Client: A phenylalanine on one of the target's helices catches my eye, with two valines and another phenylalanine further along. The protein is a Streptomyces acyl carrier protein, and my binder is a nanobody, numbered sequentially along its chain.

Target: MSIPPEYLPDSIDQVDPAAVLAMVSEVLGIDVPVDGTFIGHGGDSFNAVVLIFRIHEAWGVEMDLLTVLNSTPNGIIQALNAALAEIQR

Starting nanobody: QVQLVESGGGSVQAGGSLRLSCAASGYSISDLEMAWFRQAPGKGDERVAVIIVRFGIGNYADSVKGRFTISQDNAKNTVYLQMNSLKPEDTALYYCASGKIGLSNREDYNWGQGTQVTVSS

Folding the sequences together gives this model.
Amino acid sequence: MSIPPEYLPDSIDQVDPAAVLAMVSEVLGIDVPVDGTFIGHGGDSFNAVVLIFRIHEAWGVEMDLLTVLNSTPNGIIQALNAALAEIQR
Amino acid sequence: QVQLVESGGGSVQAGGSLRLSCAASGYSISDLEMAWFRQAPGKGDERVAVIIVRFGIGNYADSVKGRFTISQDNAKNTVYLQMNSLKPEDTALYYCASGKIGLSNREDYNWGQGTQVTVSS
């Protein structure tokens, strides 16, 4: 169980996945696993807008409502990282 | 001075309707979450409806879904609670609150003083 000494180039815009999972879990009021969509975990449009506002406060990114509703927590992390890379270019 | 002032309470027979108003002064509600709570005698309070004002997106307690509708009039800096098909168990002091979107800590809300709703059979 060694961690490779070489890693991908640093991205100053990659978020901590644990921080995003904690935020999603807090918004939904449950311990959210990494699979299953936001809506599949019982999220609705109100919960999604709350998450969108919290993500904007934390990272300055405005996520799309339908993307949040239809994504897994990992999908939300990926979309967020992609949006952060776009802001920096 | 910031204030929330509720109005529109009163007495109504079961099956009737009332519309509550909550007018904000001294600040804009446009970037806020606004909520209606109720407290029946001898019970804790219950958040019955909430709206994210900028988007007009609301959510409701299961006990009132399909009967209550939260809405806003941004020109009047006011939110409303339309209460239809009222039941005796809806009898309570209804009060509104404003806060940061997604804020769960109730002591950080601005609170109104409430308006009484009484539903008789």
């Amino acid at each position: 169980m060694s961690i490779p000494p070489e890693y991908l180039p640093d991205s100053i815009d990659q978020v901590d996945p644990a921080a995003v999972l904690a935020m999603v879990s807090e918004v939904l009021g449950i311990d959210v696993p990494v699979d299953g969509t936001f809506i599949g975990h019982g999220g609705d449009s109100f919960n999604a807008v709350v998450l969108i506002f919290r993500i904007h406060e934390a990272w300055g990114v405005e996520m799309d409502l339908l993307t949040v509703l239809n994504s897994t927590p990992n999908g939300i992390i990926q979309a967020l990282n992609a949006a952060l890379a776009e802001i920096q270019r | 001075q910031v204030q929330l002032v509720e109005s529109g309470g009163g007495s109504v027979q079961a099956g009737g309707s009332l519309r509550l108003s909550c007018a904000a002064s001294g600040y804009s509600i446009s970037d806020l979450e606004m909520a209606w709570f109720r407290q029946a005698p001898g019970k804790g309070d219950e958040r019955v409806a909430v709206i994210i004002v900028r988007f007009g997106i609301g959510n409701y307690a299961d006990s009132v879904k399909g009967r209550f509708t939260i809405s806003q009039d941004n020109a009047k800096n006011t939110v409303y609670l339309q209460m239809n098909s009222l039941k005796p168990e809806d009898t309570a002091l209804y009060y509104c609150a404003s806060g940061k979107i997604g804020l769960s800590n109730r002591e950080d809300y601005n609170w109104g003083q409430g308006t009484q709703v009484t539903v008789s059979s």

Consultant: Every structure and binding effect here is computed, and none is measured at the bench. We compare each mutant with the parent sequence, the best design up to that point.

Client: Before I order p.Asp31Asn, p.Ile57Val, p.Gly58Ala and p.Gly102Glu together, do they hurt binding?

Consultant: No, they are predicted to help, and this mutant becomes the parent sequence. The starting nanobody has no reliable placement on the target. Now its Val57, in CDR2, rests against target Ser45, Phe46 and Val49, while Ala58 grazes Phe46. In CDR3, Glu102 forms a salt bridge with target Arg54. Asn31, in CDR1, makes no lasting contact. No single swap can take the credit.

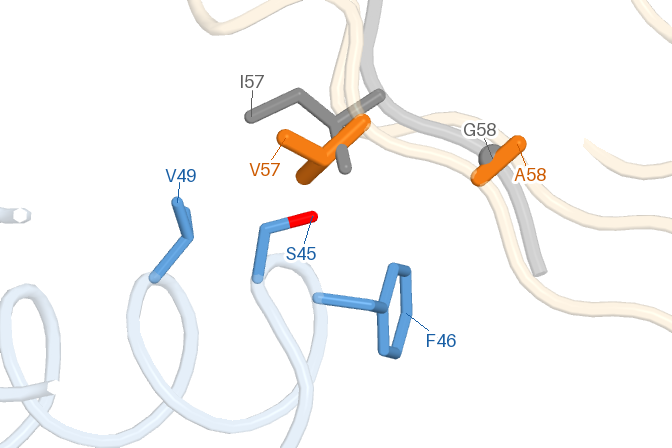
Swaps p.Ile57Val and p.Gly58Ala beside target Ser45, Phe46 and Val49, with old side chains gray, new ones orange and target residues blue. These views use one predicted model apiece and draw its polar contacts as dashes; the text goes by what most predictions agree on, which may be fewer bonds.

Client: Does p.Val57Thr weaken or strengthen binding?

Consultant: It weakens predicted binding sharply, leaving no dependable docking. Threonine has nearly valine's shape but trades a methyl for a hydroxyl. Against target Phe46 and Val49, that hydroxyl probably gives up water without gaining a good hydrogen-bond partner.

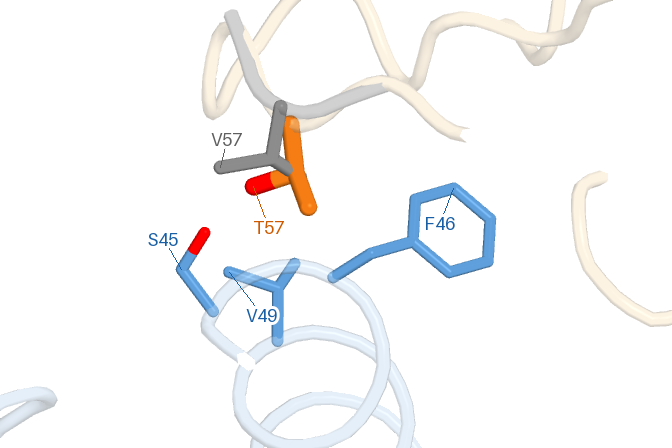
Swap p.Val57Thr overlaid on the parent's pose, near target Ser45, Phe46 and Val49.

Client: How would you describe the impact of p.Val50Arg, p.Phe55Gly, p.Val57Ile and p.Ile101Gly?

Consultant: Strongly negative, by prediction, and the complex becomes uncertain. In the parent, binder Val50 meets target Phe46, Phe55 meets Val49, Ile101 meets Phe53, and Val57 covers Ser45, Phe46 and Val49. The glycines remove two hydrophobic side chains and arginine brings charge to a greasy surface, so several causes are plausible.

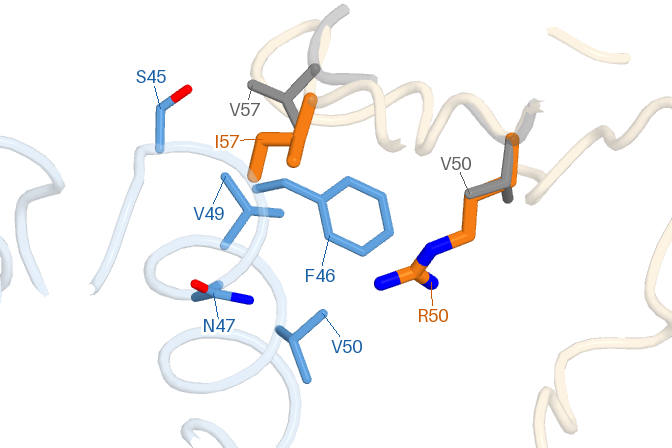
Swaps p.Val57Ile and p.Val50Arg overlaid on the parent's pose, near target Ser45, Phe46, Val49 and Val50.

Client: Does pairing p.Ile52Asn with p.Glu102Lys weaken binding?

Consultant: Yes, severely in the prediction, with no clear binding position left. Binder Ile52, in CDR2, lies against target Phe46 and Val49, which should suit a polar amide poorly. Lysine puts a positive charge where Glu102 pairs with target Arg54. Either could be responsible.

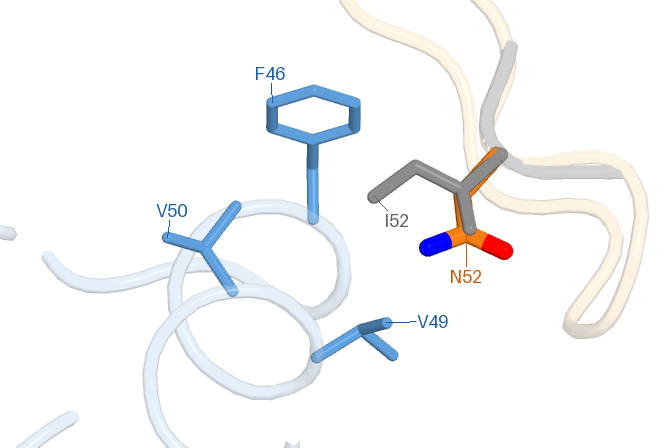
Swap p.Ile52Asn overlaid on the parent's pose, near target Phe46, Val49 and Val50.

Client: Rate p.Ile101Val: helps, hurts or neutral?

Consultant: Helps, as modelled, so it joins the parent sequence. Binder Ile101 contacts target Phe53, whereas valine reaches both Phe53 and target Val50. Being one carbon smaller, it may let CDR3 settle more snugly against the helix while staying hydrophobic.

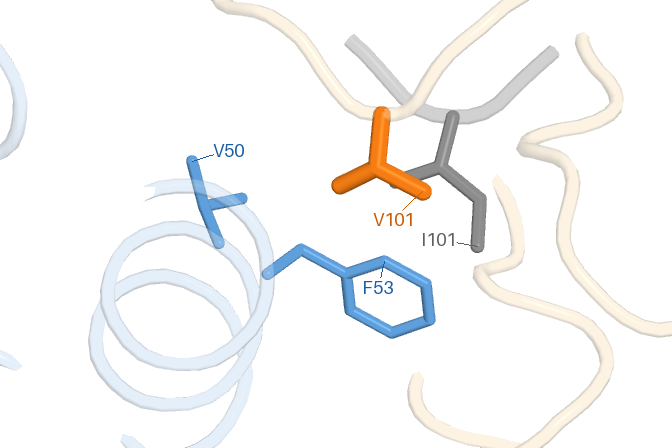
Swap p.Ile101Val beside target Val50 and Phe53.

Client: Suppose p.Phe55His were present. Would this be a poorer binder?

Consultant: Yes, a much poorer one is predicted, and its placement is lost. Binder Phe55, in CDR2, now leans on target Val49 and Phe53. Histidine keeps a flat ring, but a smaller, more polar one, which suggests that these neighbours need a hydrophobic face.

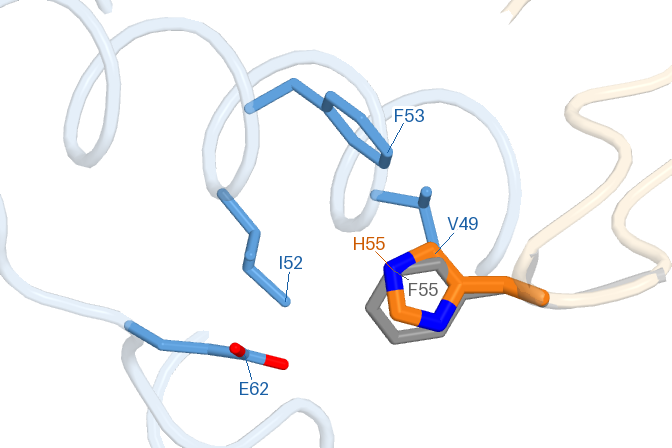
Swap p.Phe55His overlaid on the parent's pose, near target Val49, Ile52, Phe53 and Glu62.

Client: Before p.Asn31Leu and p.Val57Pro go on the order sheet, do they hurt binding?

Consultant: Yes, predicted binding suffers badly, and no trustworthy arrangement emerges. Binder Asn31 only brushes target Phe53, while Val57 sits against Phe46 and Val49. Proline restricts the backbone and removes its amide hydrogen, so it may distort CDR2, though the leucine cannot be excused.

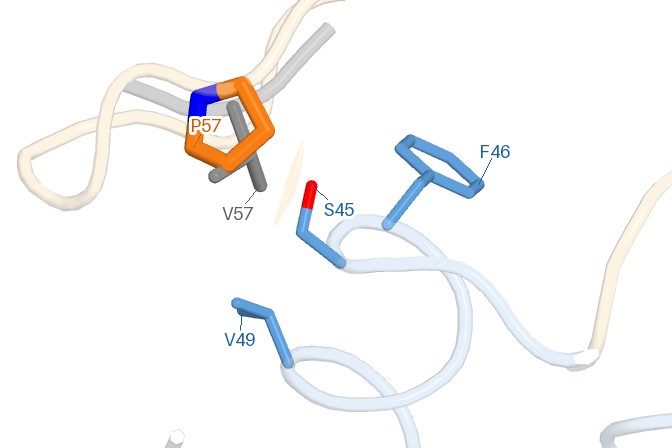
Swap p.Val57Pro beside target Ser45, Phe46 and Val49.

Client: Do p.Val50Tyr, p.Ile52Leu, p.Glu102Gln and p.Leu103Ala together weaken or strengthen binding?

Consultant: They weaken it greatly in the model, and the docking is unresolved. Binder Val50 and Ile52 share target Phe46, with Ile52 also reaching Val49 and Phe53. Extra bulk or different branching could spoil that fit. Glutamine removes a charge that is only lightly touching target Arg54, and alanine shortens a leucine lying against target Glu26, Val27 and Val50. The effects cannot be separated.

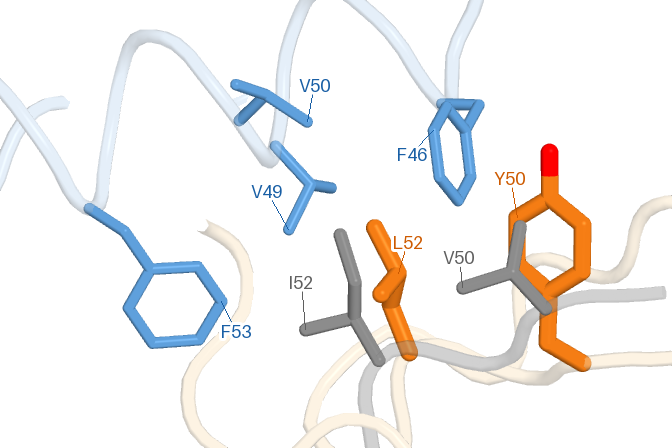
Swaps p.Ile52Leu and p.Val50Tyr beside target Phe46, Val49, Val50 and Phe53.

Client: What is the impact of p.Val53Pro?

Consultant: Positive, according to the prediction, and the parent sequence takes it on. Neither residue at binder position 53 keeps contact with the target, so contacts do not explain the gain. Proline might steady CDR2 in a useful shape between Ile52 and Phe55.

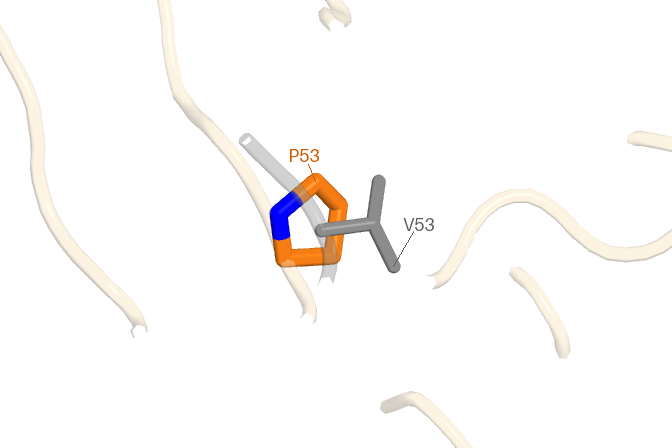
Swap p.Val53Pro, with no target residue close enough to draw.

Client: Does combining p.Phe55Lys, p.Val57Thr, p.Lys100His and p.Leu103Pro weaken binding?

Consultant: Yes, a large loss is predicted, with no credible complex. The threonine is already damaging alone. This mutant also puts a charge in place of the ring against target Val49 and Phe53, and replaces binder Lys100, in CDR3, which forms a salt bridge with target Glu57. Leu103 has no persistent contact in this parent, but proline could reshape its loop.

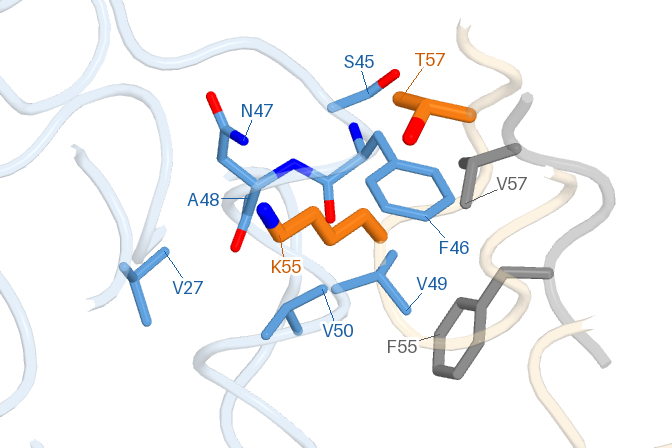
Swaps p.Phe55Lys and p.Val57Thr overlaid on the parent's pose, near target residues including Ser45, Phe46, Val49 and Val50.

Client: Rate p.Val50Leu with p.Leu103Ser: helps, hurts or neutral?

Consultant: Hurts heavily, as computed, and the nanobody no longer docks convincingly. Leucine keeps binder position 50 hydrophobic but may crowd target Phe46, which valine contacts. Leu103, though it has no firm hold on the target here, could support CDR3 in a way serine cannot.

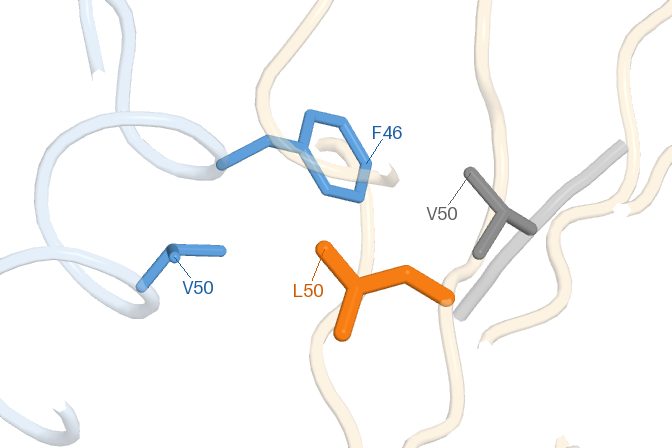
Swap p.Val50Leu beside target Phe46 and Val50.

Client: Suppose the mutant has just p.Lys100Asn. Is it a poorer binder?

Consultant: Yes, far poorer by prediction, with its position on the target in doubt. Asparagine is short and neutral, so it cannot reproduce lysine's salt bridge to target Glu57. That may contribute, but the swap could also disturb the nanobody's own loop.

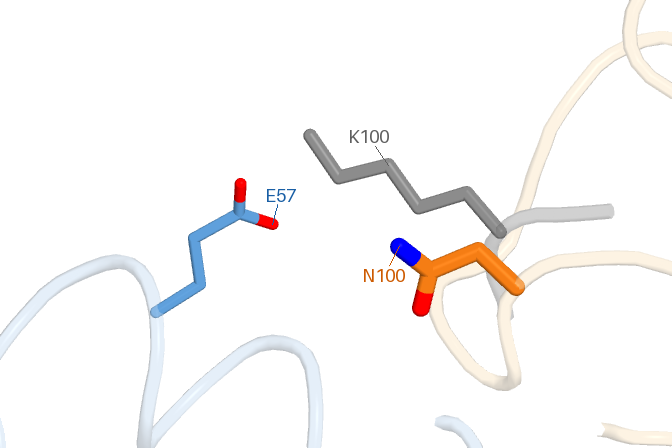
Swap p.Lys100Asn beside target Glu57.

Client: Before I order p.Val57Asn, does it hurt binding?

Consultant: Yes, modelled binding drops steeply, and no settled pose remains. Like threonine, asparagine brings a polar group to where valine meets target Ser45, Phe46 and Val49. Both swaps, each made alone, point to a need for a nonpolar side chain.

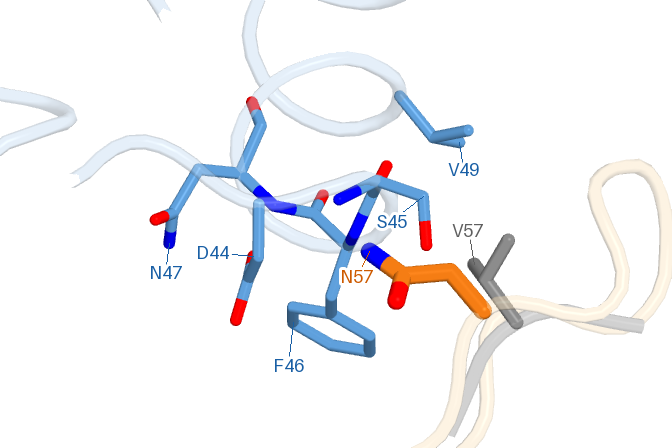
Swap p.Val57Asn overlaid on the parent's pose, near target Asp44, Ser45, Phe46 and Val49.

Client: Does p.Phe55Trp weaken or strengthen binding?

Consultant: It weakens predicted binding, though less drastically than histidine. Tryptophan still lies against target Val49 and Phe53, so the contacts alone do not explain the loss. A large hydrophobic ring seems to preserve the interface, with phenylalanine probably the closer fit.

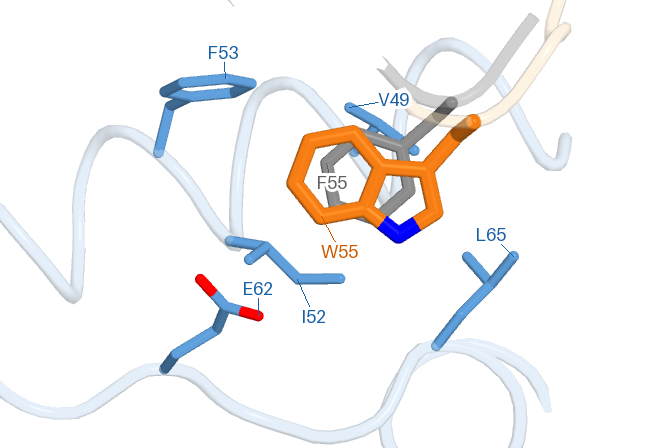
Swap p.Phe55Trp beside target Val49, Ile52, Phe53, Glu62 and Leu65.

Client: How would you describe the impact of p.Lys100Tyr?

Consultant: Very negative, in the prediction. The salt bridge to target Glu57 disappears, and tyrosine finds no stable contact of its own. Binder Glu102 now lies against Glu57, bringing two acids together. As with asparagine, lysine's charge or its long, flexible shape may be missed.

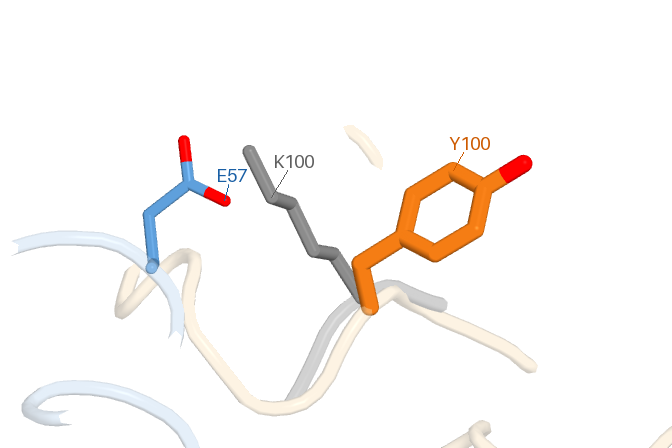
Swap p.Lys100Tyr beside target Glu57.

Client: Does p.Val57Leu with p.Ser104Tyr weaken binding?

Consultant: Yes, a steep fall is computed, and the docking becomes unreliable. Leucine is nonpolar but longer than valine, and may not fit against target Ser45, Phe46 and Val49. Binder Ser104, in CDR3, has no regular target contact, yet a bulky tyrosine there could also be responsible.

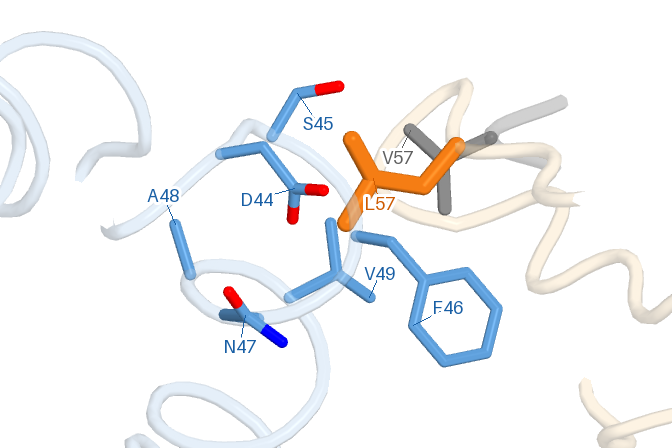
Swap p.Val57Leu overlaid on the parent's pose, near target residues including Ser45, Phe46 and Val49.

Client: Rate p.Val50Asp, p.Phe55His, p.Ala58Thr and p.Ser104Gly together: helps, hurts or neutral?

Consultant: Hurts greatly, as predicted binding goes, with no well-defined complex. Histidine alone already upsets the contact with target Val49 and Phe53. Aspartate adds a charge where binder Val50 meets target Phe46, and threonine enlarges Ala58, which skims the same ring. Glycine may loosen CDR3, although Ser104 itself has no consistent target contact.

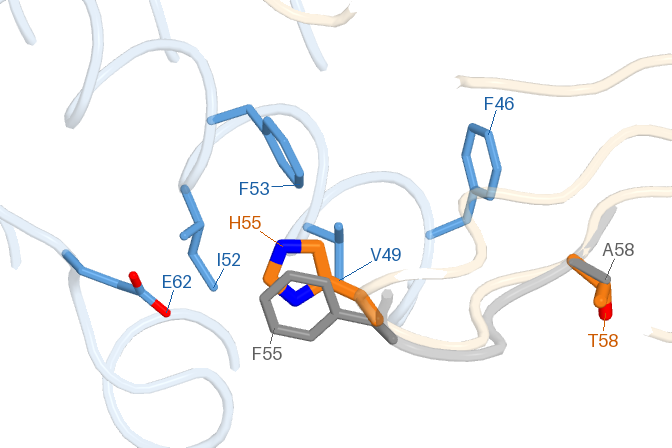
Swaps p.Phe55His and p.Ala58Thr overlaid on the parent's pose, near target Phe46, Val49, Ile52, Phe53 and Glu62.

Client: Suppose p.Glu33Gln were present. Would this be a poorer binder?

Consultant: No, a better one is predicted, and it becomes the parent sequence. Binder Glu33, in CDR1, grazes target Phe46, while glutamine makes no sustained contact. Removing a charge beside that hydrophobic ring may help. Elsewhere, binder Glu102 gains contact with target Phe53 and Glu57, and Lys100 loses its salt bridge to Glu57. That bridge therefore looks dispensable here, and may not be the whole reason replacing the lysine is so costly.

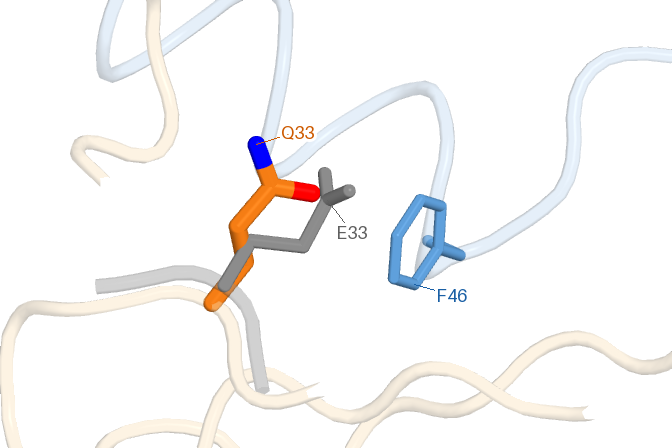
Swap p.Glu33Gln beside target Phe46.

Client: Before I order p.Ser30Ile with p.Ser104Asp, do they hurt binding?

Consultant: No, they are predicted to help, and both are kept. Binder position 30, in CDR1, has no lasting target contact before or after. Ser104 lightly touches target Arg54, whereas aspartate makes no steady connection. Longer-range attraction to that arginine is conceivable, but the contacts do not explain the gain or say which swap produces it.

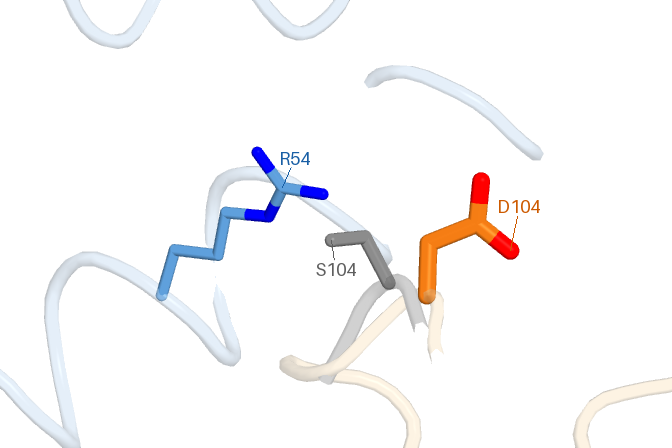
Swap p.Ser104Asp beside target Arg54.

Client: Which design is best overall?

Consultant: That mutant, which is predicted to bind far better than the start and has a confidently modelled interface. It carries p.Ser30Ile, p.Asp31Asn, p.Glu33Gln, p.Val53Pro, p.Ile57Val, p.Gly58Ala, p.Ile101Val, p.Gly102Glu and p.Ser104Asp.

Final nanobody: QVQLVESGGGSVQAGGSLRLSCAASGYSIINLQMAWFRQAPGKGDERVAVIIPRFGVANYADSVKGRFTISQDNAKNTVYLQMNSLKPEDTALYYCASGKVELDNREDYNWGQGTQVTVSS

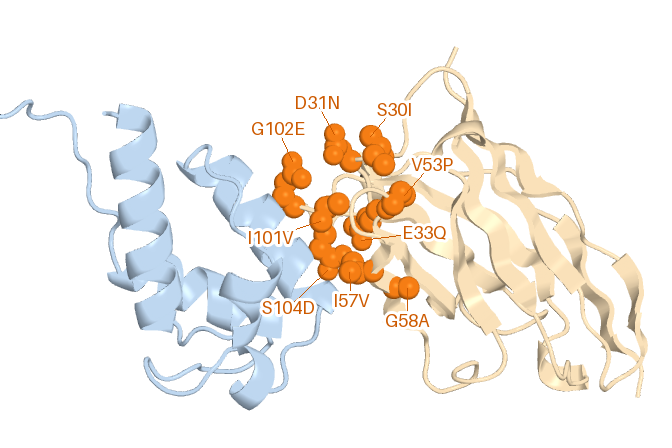
The whole final complex, with the target pale blue, the binder pale orange and side chains that differ from the start as orange spheres.

Client: What does this target want from a binder?

Consultant: The predictions favor a close hydrophobic fit over the helical face formed by target Phe46, Val49, Val50 and Phe53. CDR2 supplies most of it. Binder Val50, Ile52, Val57 and Asn59 gather around Phe46, while Ile52 and Phe55 cover Val49 and Phe53. From CDR3, Val101 meets target Val50 and Phe53.

Single swaps support a small nonpolar side chain at binder position 57, phenylalanine at 55 and valine over isoleucine at 101. They also favor proline at 53, neutral glutamine at 33 and lysine at 100, although the contacts explain those less well. The case for binder Val50 and Ile52 rests on their contacts and on combined swaps.

At the rim, binder Arg54 forms a salt bridge with target Glu62. Binder Glu102 lies against target Phe53, Arg54 and Glu57, with a backbone hydrogen bond to that arginine, though its charge sits close to the like charge of Glu57.

The predictions argue against polar replacements at binder positions 55 and 57, a larger ring at 55, and asparagine or tyrosine at 100. Added bulk or charge at binder positions 50, 52 and 57 is best treated cautiously, since even hydrophobic replacements there appear in mutants predicted to bind far worse.